# Side-chain swaps in a minibinder for a DUF2513 protein

A lysine projects from a loop of the target, a DUF2513 domain-containing protein from Vibrionales, and lies against the sheet of a 91-residue minibinder. Beside it, a target strand offers its backbone for pairing and leads into a charged loop.

Target sequence: MRIDVQYISSLLSVFLESDTAHITLSVLENAGVKIYTDDRKGLDEKFVFHAQLLVENGLVSDKDLRSDSLNTFGISYNKSGGTIVERDVRLTQQGHDFASALNNKEVLEKLKTELTNAPFRVLFDGSQKLLEHYLTKKLDALLA

Starting binder: GKVLTIKTQLDLTVNGYIDDDSGRMTVVKFVFKGQDFEAILDEDVKNKAKQFFFDDDGEDIALWIEWTVDSNNRVTALTIEFGGQTFTETQ

Computed backbone of the complex, before any changes:
């Protein structure tokens, strides 16, 4: 499965639009993120892939600032399946930086068209540089 | 501690373990077709609704587990949904 930057933007925007410091899987699902398979007997593969990427790169954490497994989202695997609990999850500082950059339409469009198959590190760093570029351009225009 | 137990005719028994001091659900253990499963509920877990997924040899199944609390955040009921049926145990 390939990294879908539009999917990440949509997922992270739920955190940005919330008035709370933490959200849960139920909040994500109610906002339109597909968490479960259609029969609700498993987890959506696209969600699992991107959730692991967010955790692995330290973009999300639990209330104790832990970001080492899908248990950050309240998901635990075992031999016979898995357990899902309602757990508070937040954006880290890096998570907010990425979410804010992807919330900029010009940044998101450039990443989608020019860096389609880029590694996560390149997408993240590129998003920060693109956001800085557009903000600097905007500031220069205001001060002229 | 106290235990809320739901026994069903579907080869499923669910036990919700309640801490005496806090009144909170700390562990849910269930037995399905002779196999034991558990969920450990730390203090960061929101206790409004839970969903469990587990494999059953060539068939995926889901057990929905929820507990209700009073105004002091003490557990008053355990509810499960399994096999299209709902079961509730109150204390």
């Amino acid at each position: 499965m390939r990294i879908d930057v539009q999917y990440i933007s949509s997922l992270l925007s739920v955190f940005l639009e919330s008035d709370t410091a933490h959200i849960t899987l139920s909040v994500l699902e109610n906002a339109g993120v597909k968490i479960y398979t259609d029969d609700r007997k498993g987890l959506d593969e696209k969600f699992v892939f991107h959730a692991q990427l967010l955790v692995e790169n330290g973009l999300v954490s639990d209330k104790d600032l832990r970001s080492d497994s899908l248990n950050t989202f309240g998901i635990s695997y075992n031999k016979s399946g898995g357990t899902i609990v309602e757990r508070d999850v937040r954006l880290t500082q890096q998570g907010h930086d990425f979410a804010s950059a992807l919330n900029n339409k010009e940044v998101l469009e450039k990443l989608k068209t020019e860096l389609t198959n880029a590694p996560f590190r390149v997408l993240f760093d590129g998003s920060q540089k693109l956001l800085e570029h557009y903000l600097t351009k905007k500031l220069d225009a205001l001060l002229a | 501690g106290k235990v809320l137990t739901i026994k069903t005719q579907l080869d499923l028994t669910v036990n919700g373990y309640i801490d005496d001091d806090s009144g909170r659900m700390t562990v849910v253990k269930f037995v399905f077709k002779g196999q034991d499963f558990e969920a450990i509920l730390d203090e960061d877990v929101k206790n409004k609704a839970k969903q469990f997924f587990f494999d059953d040899d060539g068939e995926d199944i889901a057990l929905w587990i929820e507990w209700t609390v009073d105004s002091n955040n003490r557990v008053t009921a355990l509810t499960i949904e399994f096999g299209g049926q709902t079961f509730t145990e109150t204390q």

That lysine is the target's K41. The binder's fifth strand runs along target residues S80 to I84, its sixth strand faces target R40 and K41, and the loop before its fifth strand meets target E86, R87 and D88. All structures and binding effects here are computed, not measured. Each swap changes the binder and is judged against the baseline, the best design so far.

## 1. D44A/F53Q

Should we expect D44A/F53Q to leave binding intact, or change it? The prediction changes for the worse. In the binder's loop, D44 forms a salt bridge with target R87, though it also sits near the like-charged target D64. On the fifth strand, F53 nestles against target Y36, K41, G42 and I84. Without the acid and the ring, the binder has no reliable placement, and neither swap can be blamed alone.

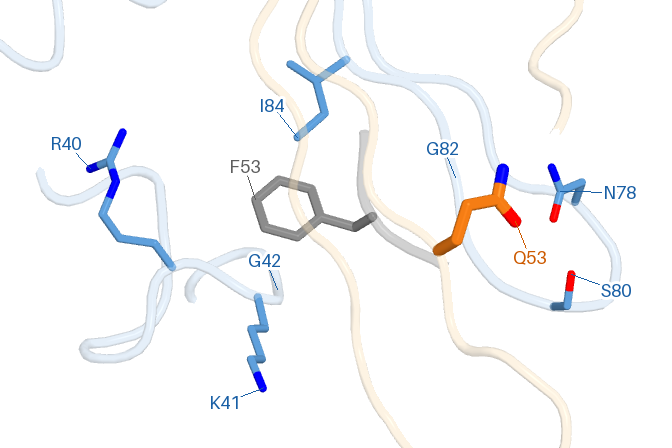
F53Q near target K41, G42 and I84, with the old side chain gray, the new one orange and target residues blue. Here and below, any dashes link polar atoms that lie close in one sampled model; the discussion ignores those that don't recur across predictions.

## 2. A39I

If the binder carried A39I, would its binding get stronger? Yes, it is predicted to. Alanine on the fourth strand only grazes target T83, whereas the larger, branched isoleucine rests against it. Nearby, binder K48 and K50 gain backbone hydrogen bonds to target E86 and I84, and binder Q51 leaves target Y36 for T83. The benefit may therefore come partly from a resettled fifth strand. A39I joins the baseline.

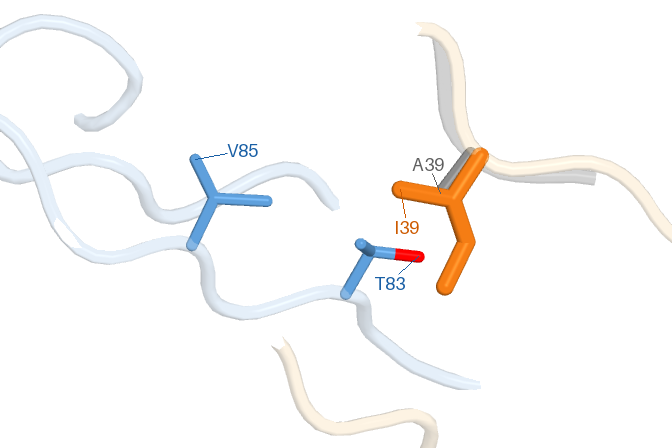
A39I beside target T83 and V85.

## 3. K46E/F52I

Does K46E/F52I leave binding better or worse than the baseline? Worse, by prediction. The loop residue K46 pairs with target D88, and glutamate turns that attraction into repulsion. In this baseline, binder F52 occupies the target patch around Y36 and I84 where binder F53 began. Isoleucine keeps most of that packing but no longer reaches target L43. Either swap could contribute.

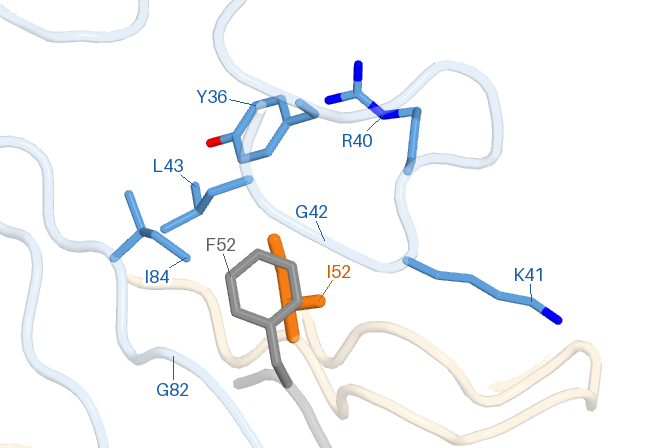
F52I among target Y36, K41, L43 and I84.

## 4. K46Y/W64Q

How would you characterise the outcome of K46Y/W64Q? Predicted binding is severely impaired. Tyrosine cannot reproduce lysine's salt bridge to target D88, and glutamine lacks the broad ring that W64, on the sixth strand, lays against target Y36 and R40. No dependable complex emerges, and this trial cannot separate the two effects.

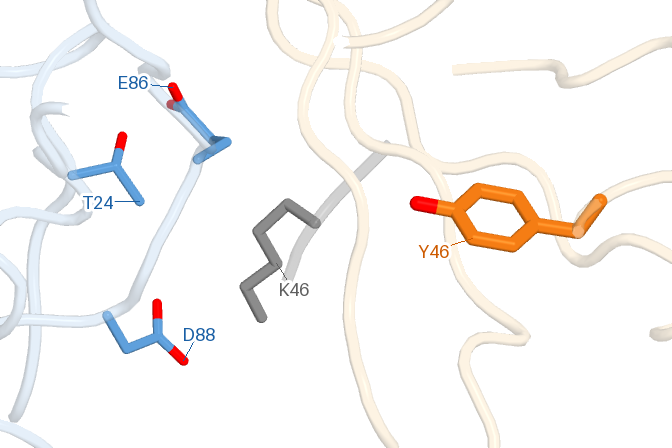
K46Y laid onto the earlier design's pose, near target T24, E86 and D88.

## 5. V45T

Does V45T undermine what the baseline already does well? Yes, computed binding weakens. Valine and threonine have similar shapes, and both lean on target V85 from the binder's loop. The contacts do not explain the loss, although a hydroxyl may be a poorer partner than a methyl for that nonpolar side chain.

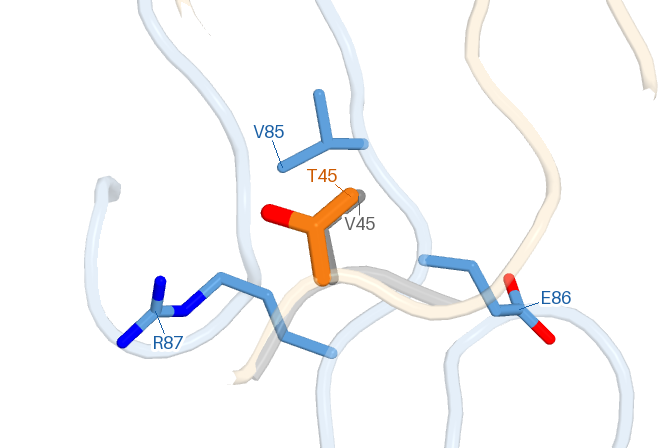
V45T beside target V85, E86 and R87.

## 6. A62Q

Will A62Q leave binding as it is, or alter it? Modelled binding becomes far worse. The methyl of A62, on the sixth strand, sits directly against target K41. With glutamine there, the binder finds no convincing position, which suggests that a longer side chain fits poorly over this lysine.

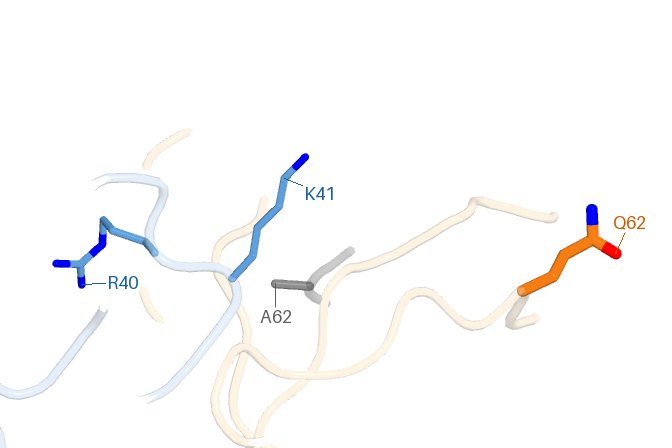
A62Q laid onto the earlier design's pose, near target R40 and K41.

## 7. K46L

Would a binder carrying K46L hold the target more tightly? No, it is predicted to bind far more weakly, and its placement becomes uncertain. K46 lies along target E86 and forms a salt bridge with target D88. Leucine offers hydrocarbon but no charge, so the positive tip probably matters at this acidic patch.

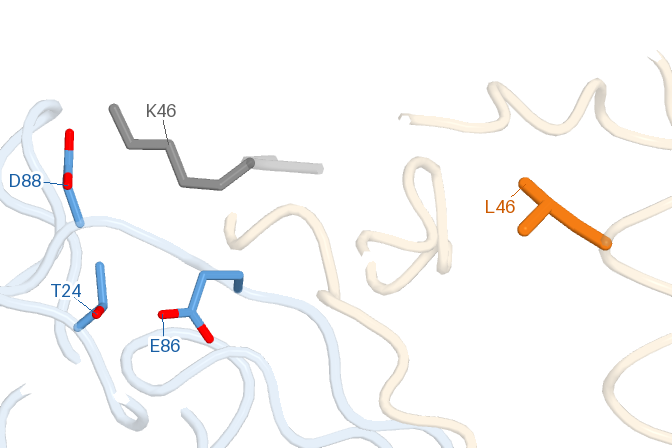
K46L laid onto the earlier design's pose, near target E86 and D88.

## 8. K50I

Is binding better or worse with K50I? Far better, in the prediction. K50, on the fifth strand, touches target Y36 and donates a hydrogen bond to the backbone of target R40. Isoleucine gives up that bond but packs against both Y36 and I84 of the target, keeping the backbone pairing with I84. A branched hydrophobe that favors strands plausibly suits this nonpolar surface. Binder D44 also switches its salt bridge from target K63 to R87. K50I is carried forward.

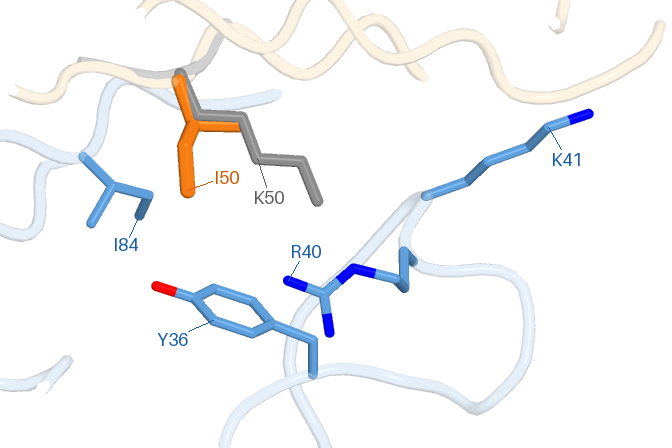
K50I among target Y36, R40 and I84.

## 9. F52E

What becomes of binding with F52E? It is predicted to fall sharply. The F52 ring now contacts target Y36, K41, G42, L43, Y77 and I84, while the glutamate variant has no trustworthy docked arrangement. The cost of burying a charge in this largely nonpolar patch is a likely reason.

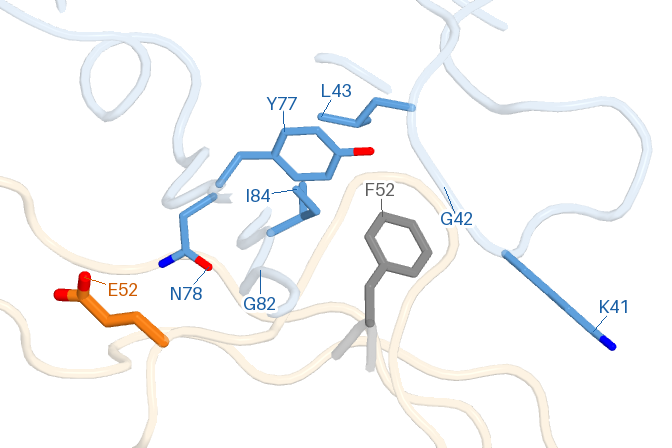
F52E laid onto the earlier design's pose, near target L43, Y77 and I84.

## 10. K46Y

Does K46Y, on its own, undercut the baseline? Yes, expected binding drops steeply, and no reliable complex forms. Tyrosine, like leucine, cannot make the salt bridge to target D88. Acidic, aliphatic and aromatic replacements all appear in poorer designs, consistent with a need for positive charge here.

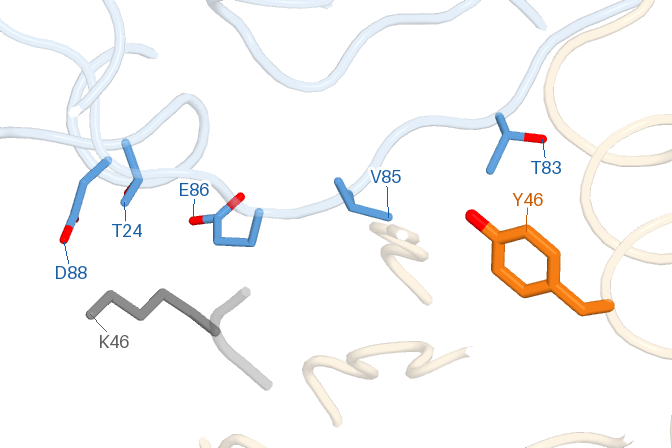
K46Y laid onto the earlier design's pose, near target V85, E86 and D88.

## 11. A62W

Should we expect A62W to preserve binding, or shift it? The prediction shifts greatly for the worse. Alanine touches only target K41, whereas tryptophan spreads over target Y36, K41, G42 and I84 and hydrogen-bonds to the K41 backbone. Meanwhile, binder F52 loses target Y36, and binder Q51 loses its hydrogen bond to target T83. The large ring may win its contacts by disturbing its neighbors.

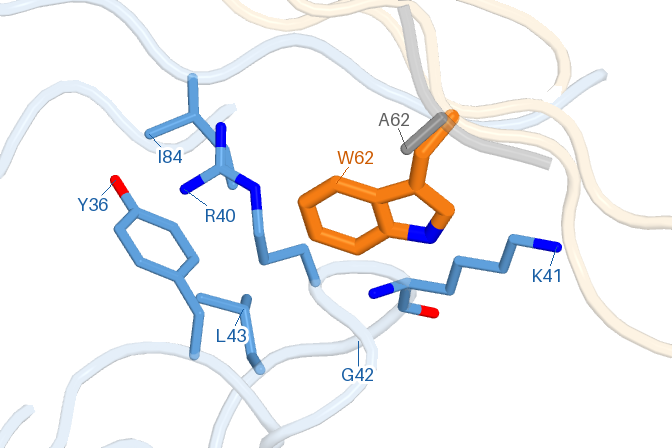
A62W among target Y36, K41, G42 and I84.

## 12. F52N

If the binder carried F52N, would binding strengthen? No, it is computed to weaken greatly. Small, polar asparagine cannot cover the surface around target L43, Y77 and I84 as phenylalanine does, and the binder's position becomes uncertain. This baseline seems to depend on that packing.

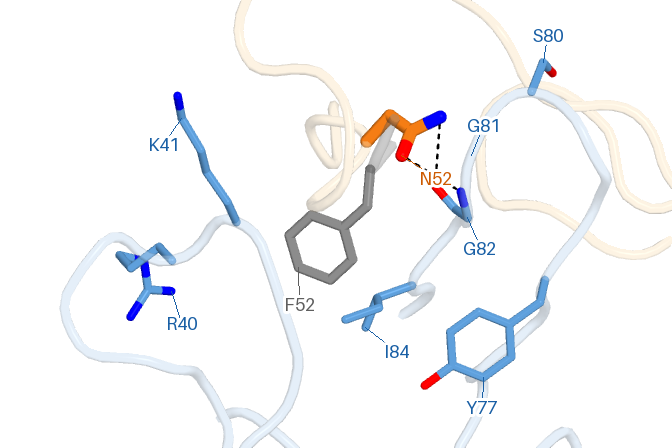
F52N near target K41, Y77, G82 and I84.

## 13. W64Y

Does W64Y leave the binder better or worse off? Neither; predicted binding looks about equal. Tyrosine keeps tryptophan's hydrogen bond to the backbone of target R40 but gives up the packing against target Y36 and R40. An aromatic hydrogen-bond donor may be enough here. The baseline keeps W64.

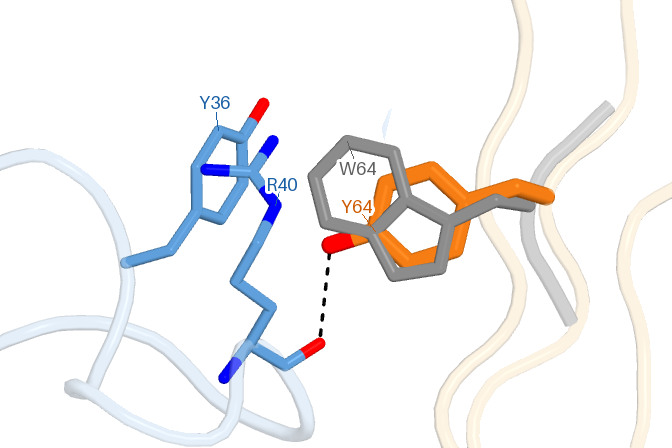
W64Y beside target Y36 and R40.

## 14. F54K/I61Y

How should we describe the outcome of F54K/I61Y? Predicted binding improves. F54, on the fifth strand, lies against target G42, Y77 and K79 through G81, while lysine merely brushes target S80. On the sixth strand, I61 and Y61 alike hardly reach target K41. Elsewhere, binder K48 gains a hydrogen bond to target S26, binder Q51 settles against target T83, and binder D44 returns from target R87 to K63. The contacts at the swapped positions do not explain the gain, and neither swap earns separate credit. Both enter the baseline.

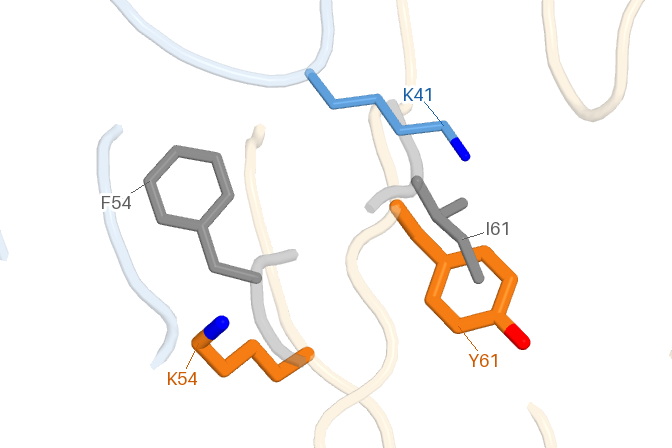
F54K/I61Y near target K41, with the old binder laid onto the new pose.

## 15. F52N

Does F52N undermine this new baseline? No, it keeps pace in the prediction. Asparagine loses the ring's packing but retains the backbone hydrogen bond to target G82, and binder E81 gains a salt bridge with target R40. The contrast with trial 12 suggests that F54K/I61Y makes the interface less reliant on this ring: a swap's effect depends on the sequence around it. F52 stays.

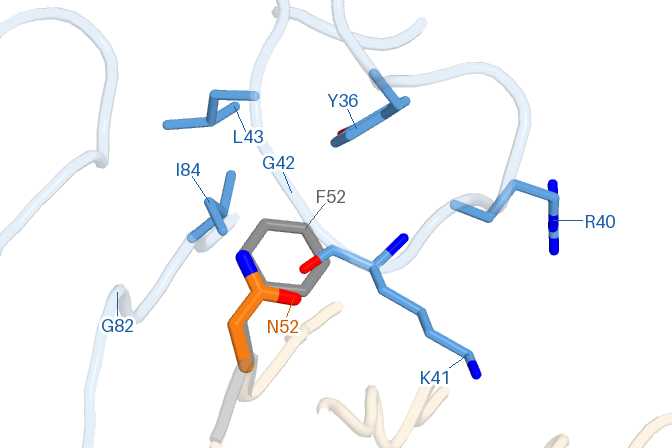
F52N among target Y36, L43, G82 and I84.

## 16. V45W

Will V45W leave binding intact, or change it? Modelled binding changes for the worse. Valine rests on target V85, but tryptophan finds no lasting partner. In the same loop, binder K46 loses its backbone bond to target E86, and binder D44 its packing against target K63. The bulk probably unsettles the loop.

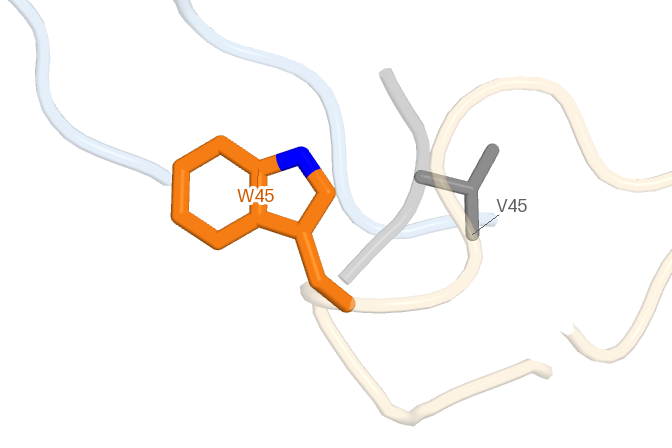
V45W, with the old binder laid onto the new pose and no target residue close enough to draw.

## 17. F37T/I50W

Would F37T/I50W make binding stronger? No, it is expected to be far weaker. On the fourth strand, threonine nearly loses the contact F37 makes with target S80. W50 keeps isoleucine's partners and extends to target R40, K41 and G42, while binder W64 loses its hydrogen bond to that loop. Crowding, lost packing or both could be responsible.

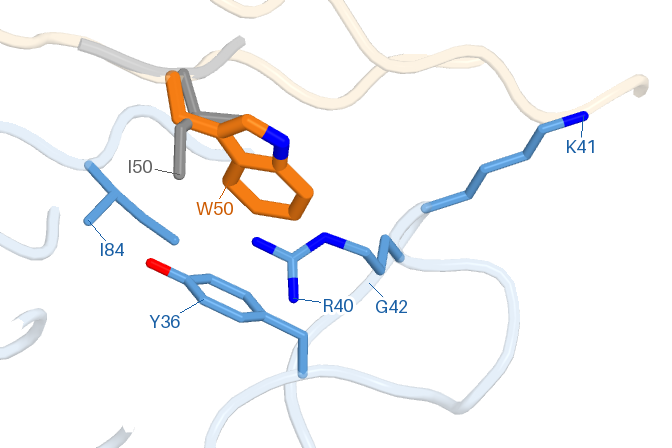
I50W among target Y36, R40, K41 and I84.

## 18. I39K

Is the binder better or worse with I39K? Far worse, by prediction. I39 only skims target T83 in this baseline. Lysine packs against that threonine, and binder D44 regains its salt bridge to target R87, so the contacts do not explain the drop. A charge may simply be unwelcome beside this target strand.

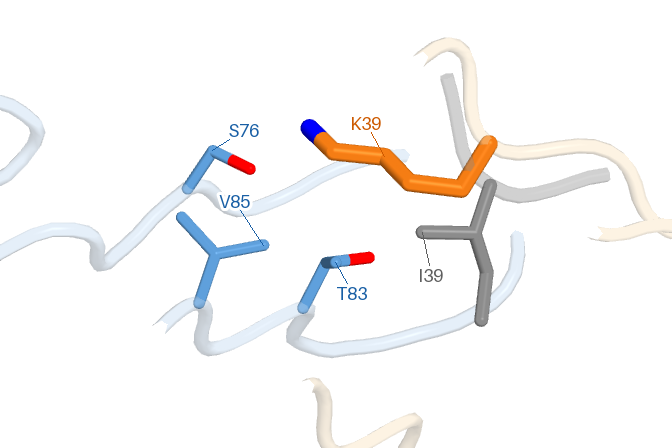
I39K near target S76, T83 and V85.

## 19. F53W/A62L

How would you sum up the effect of F53W/A62L? Computed binding is badly impaired. Either ring at binder position 53 now only grazes the target near S80. L62 still touches target K41, but binder I50 loses its packing with target I84, and binder F52 with target Y36 and K41. This echoes the other enlargements of A62, though F53W may share the blame.

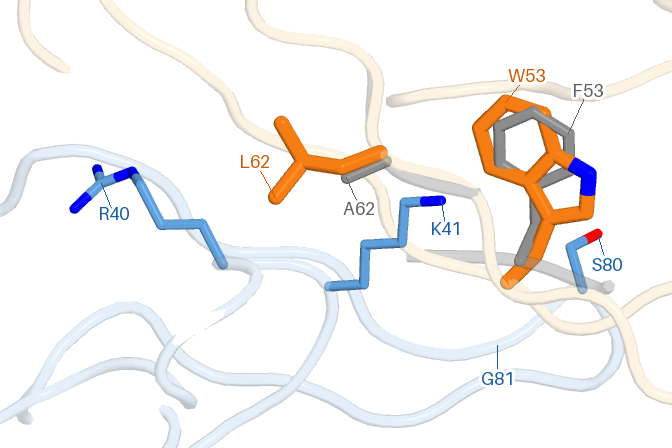
F53W/A62L near target R40, K41, S80 and G81.

## What this target wants

The best design is the baseline from trial 14. It carries A39I/K50I/F54K/I61Y and is predicted to bind far better than the start, with a confidently modelled interface.

Final binder: GKVLTIKTQLDLTVNGYIDDDSGRMTVVKFVFKGQDFEIILDEDVKNKAIQFFKDDDGEDYALWIEWTVDSNNRVTALTIEFGGQTFTETQ

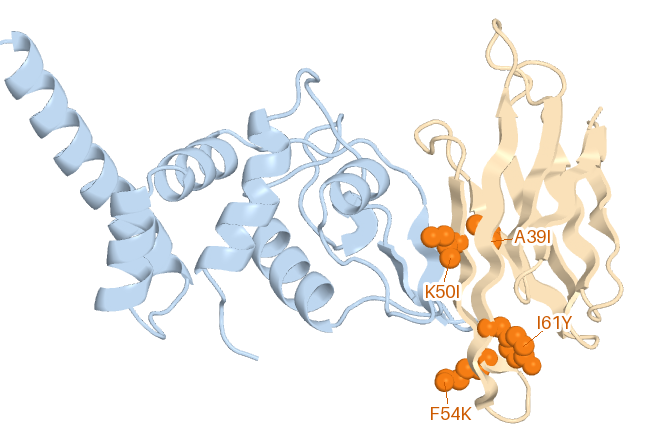
The final complex, with the target pale blue, the binder pale orange and side chains that differ from the start as orange spheres.

The predictions favor a binder strand that pairs with the backbone of target G82, I84 and E86, with isoleucine at binder position 50 covering target Y36 and I84. They also favor isoleucine at 39 near target T83, valine at 45 against target V85, lysine at 46 for target D88, and a small alanine at 62 over target K41. Binder position 64 accepts tryptophan or tyrosine, each bonding to the backbone of target R40. Phenylalanine is the safest choice at 52, although asparagine is tolerated once the favorable pair K54 and Y61 is present.

They argue against removing the positive charge at 46, placing lysine at 39 or glutamate at 52, and adding bulk at 45 or 62. Around the target's K41 loop, a larger side chain that touches more of the target can still give weaker predicted binding.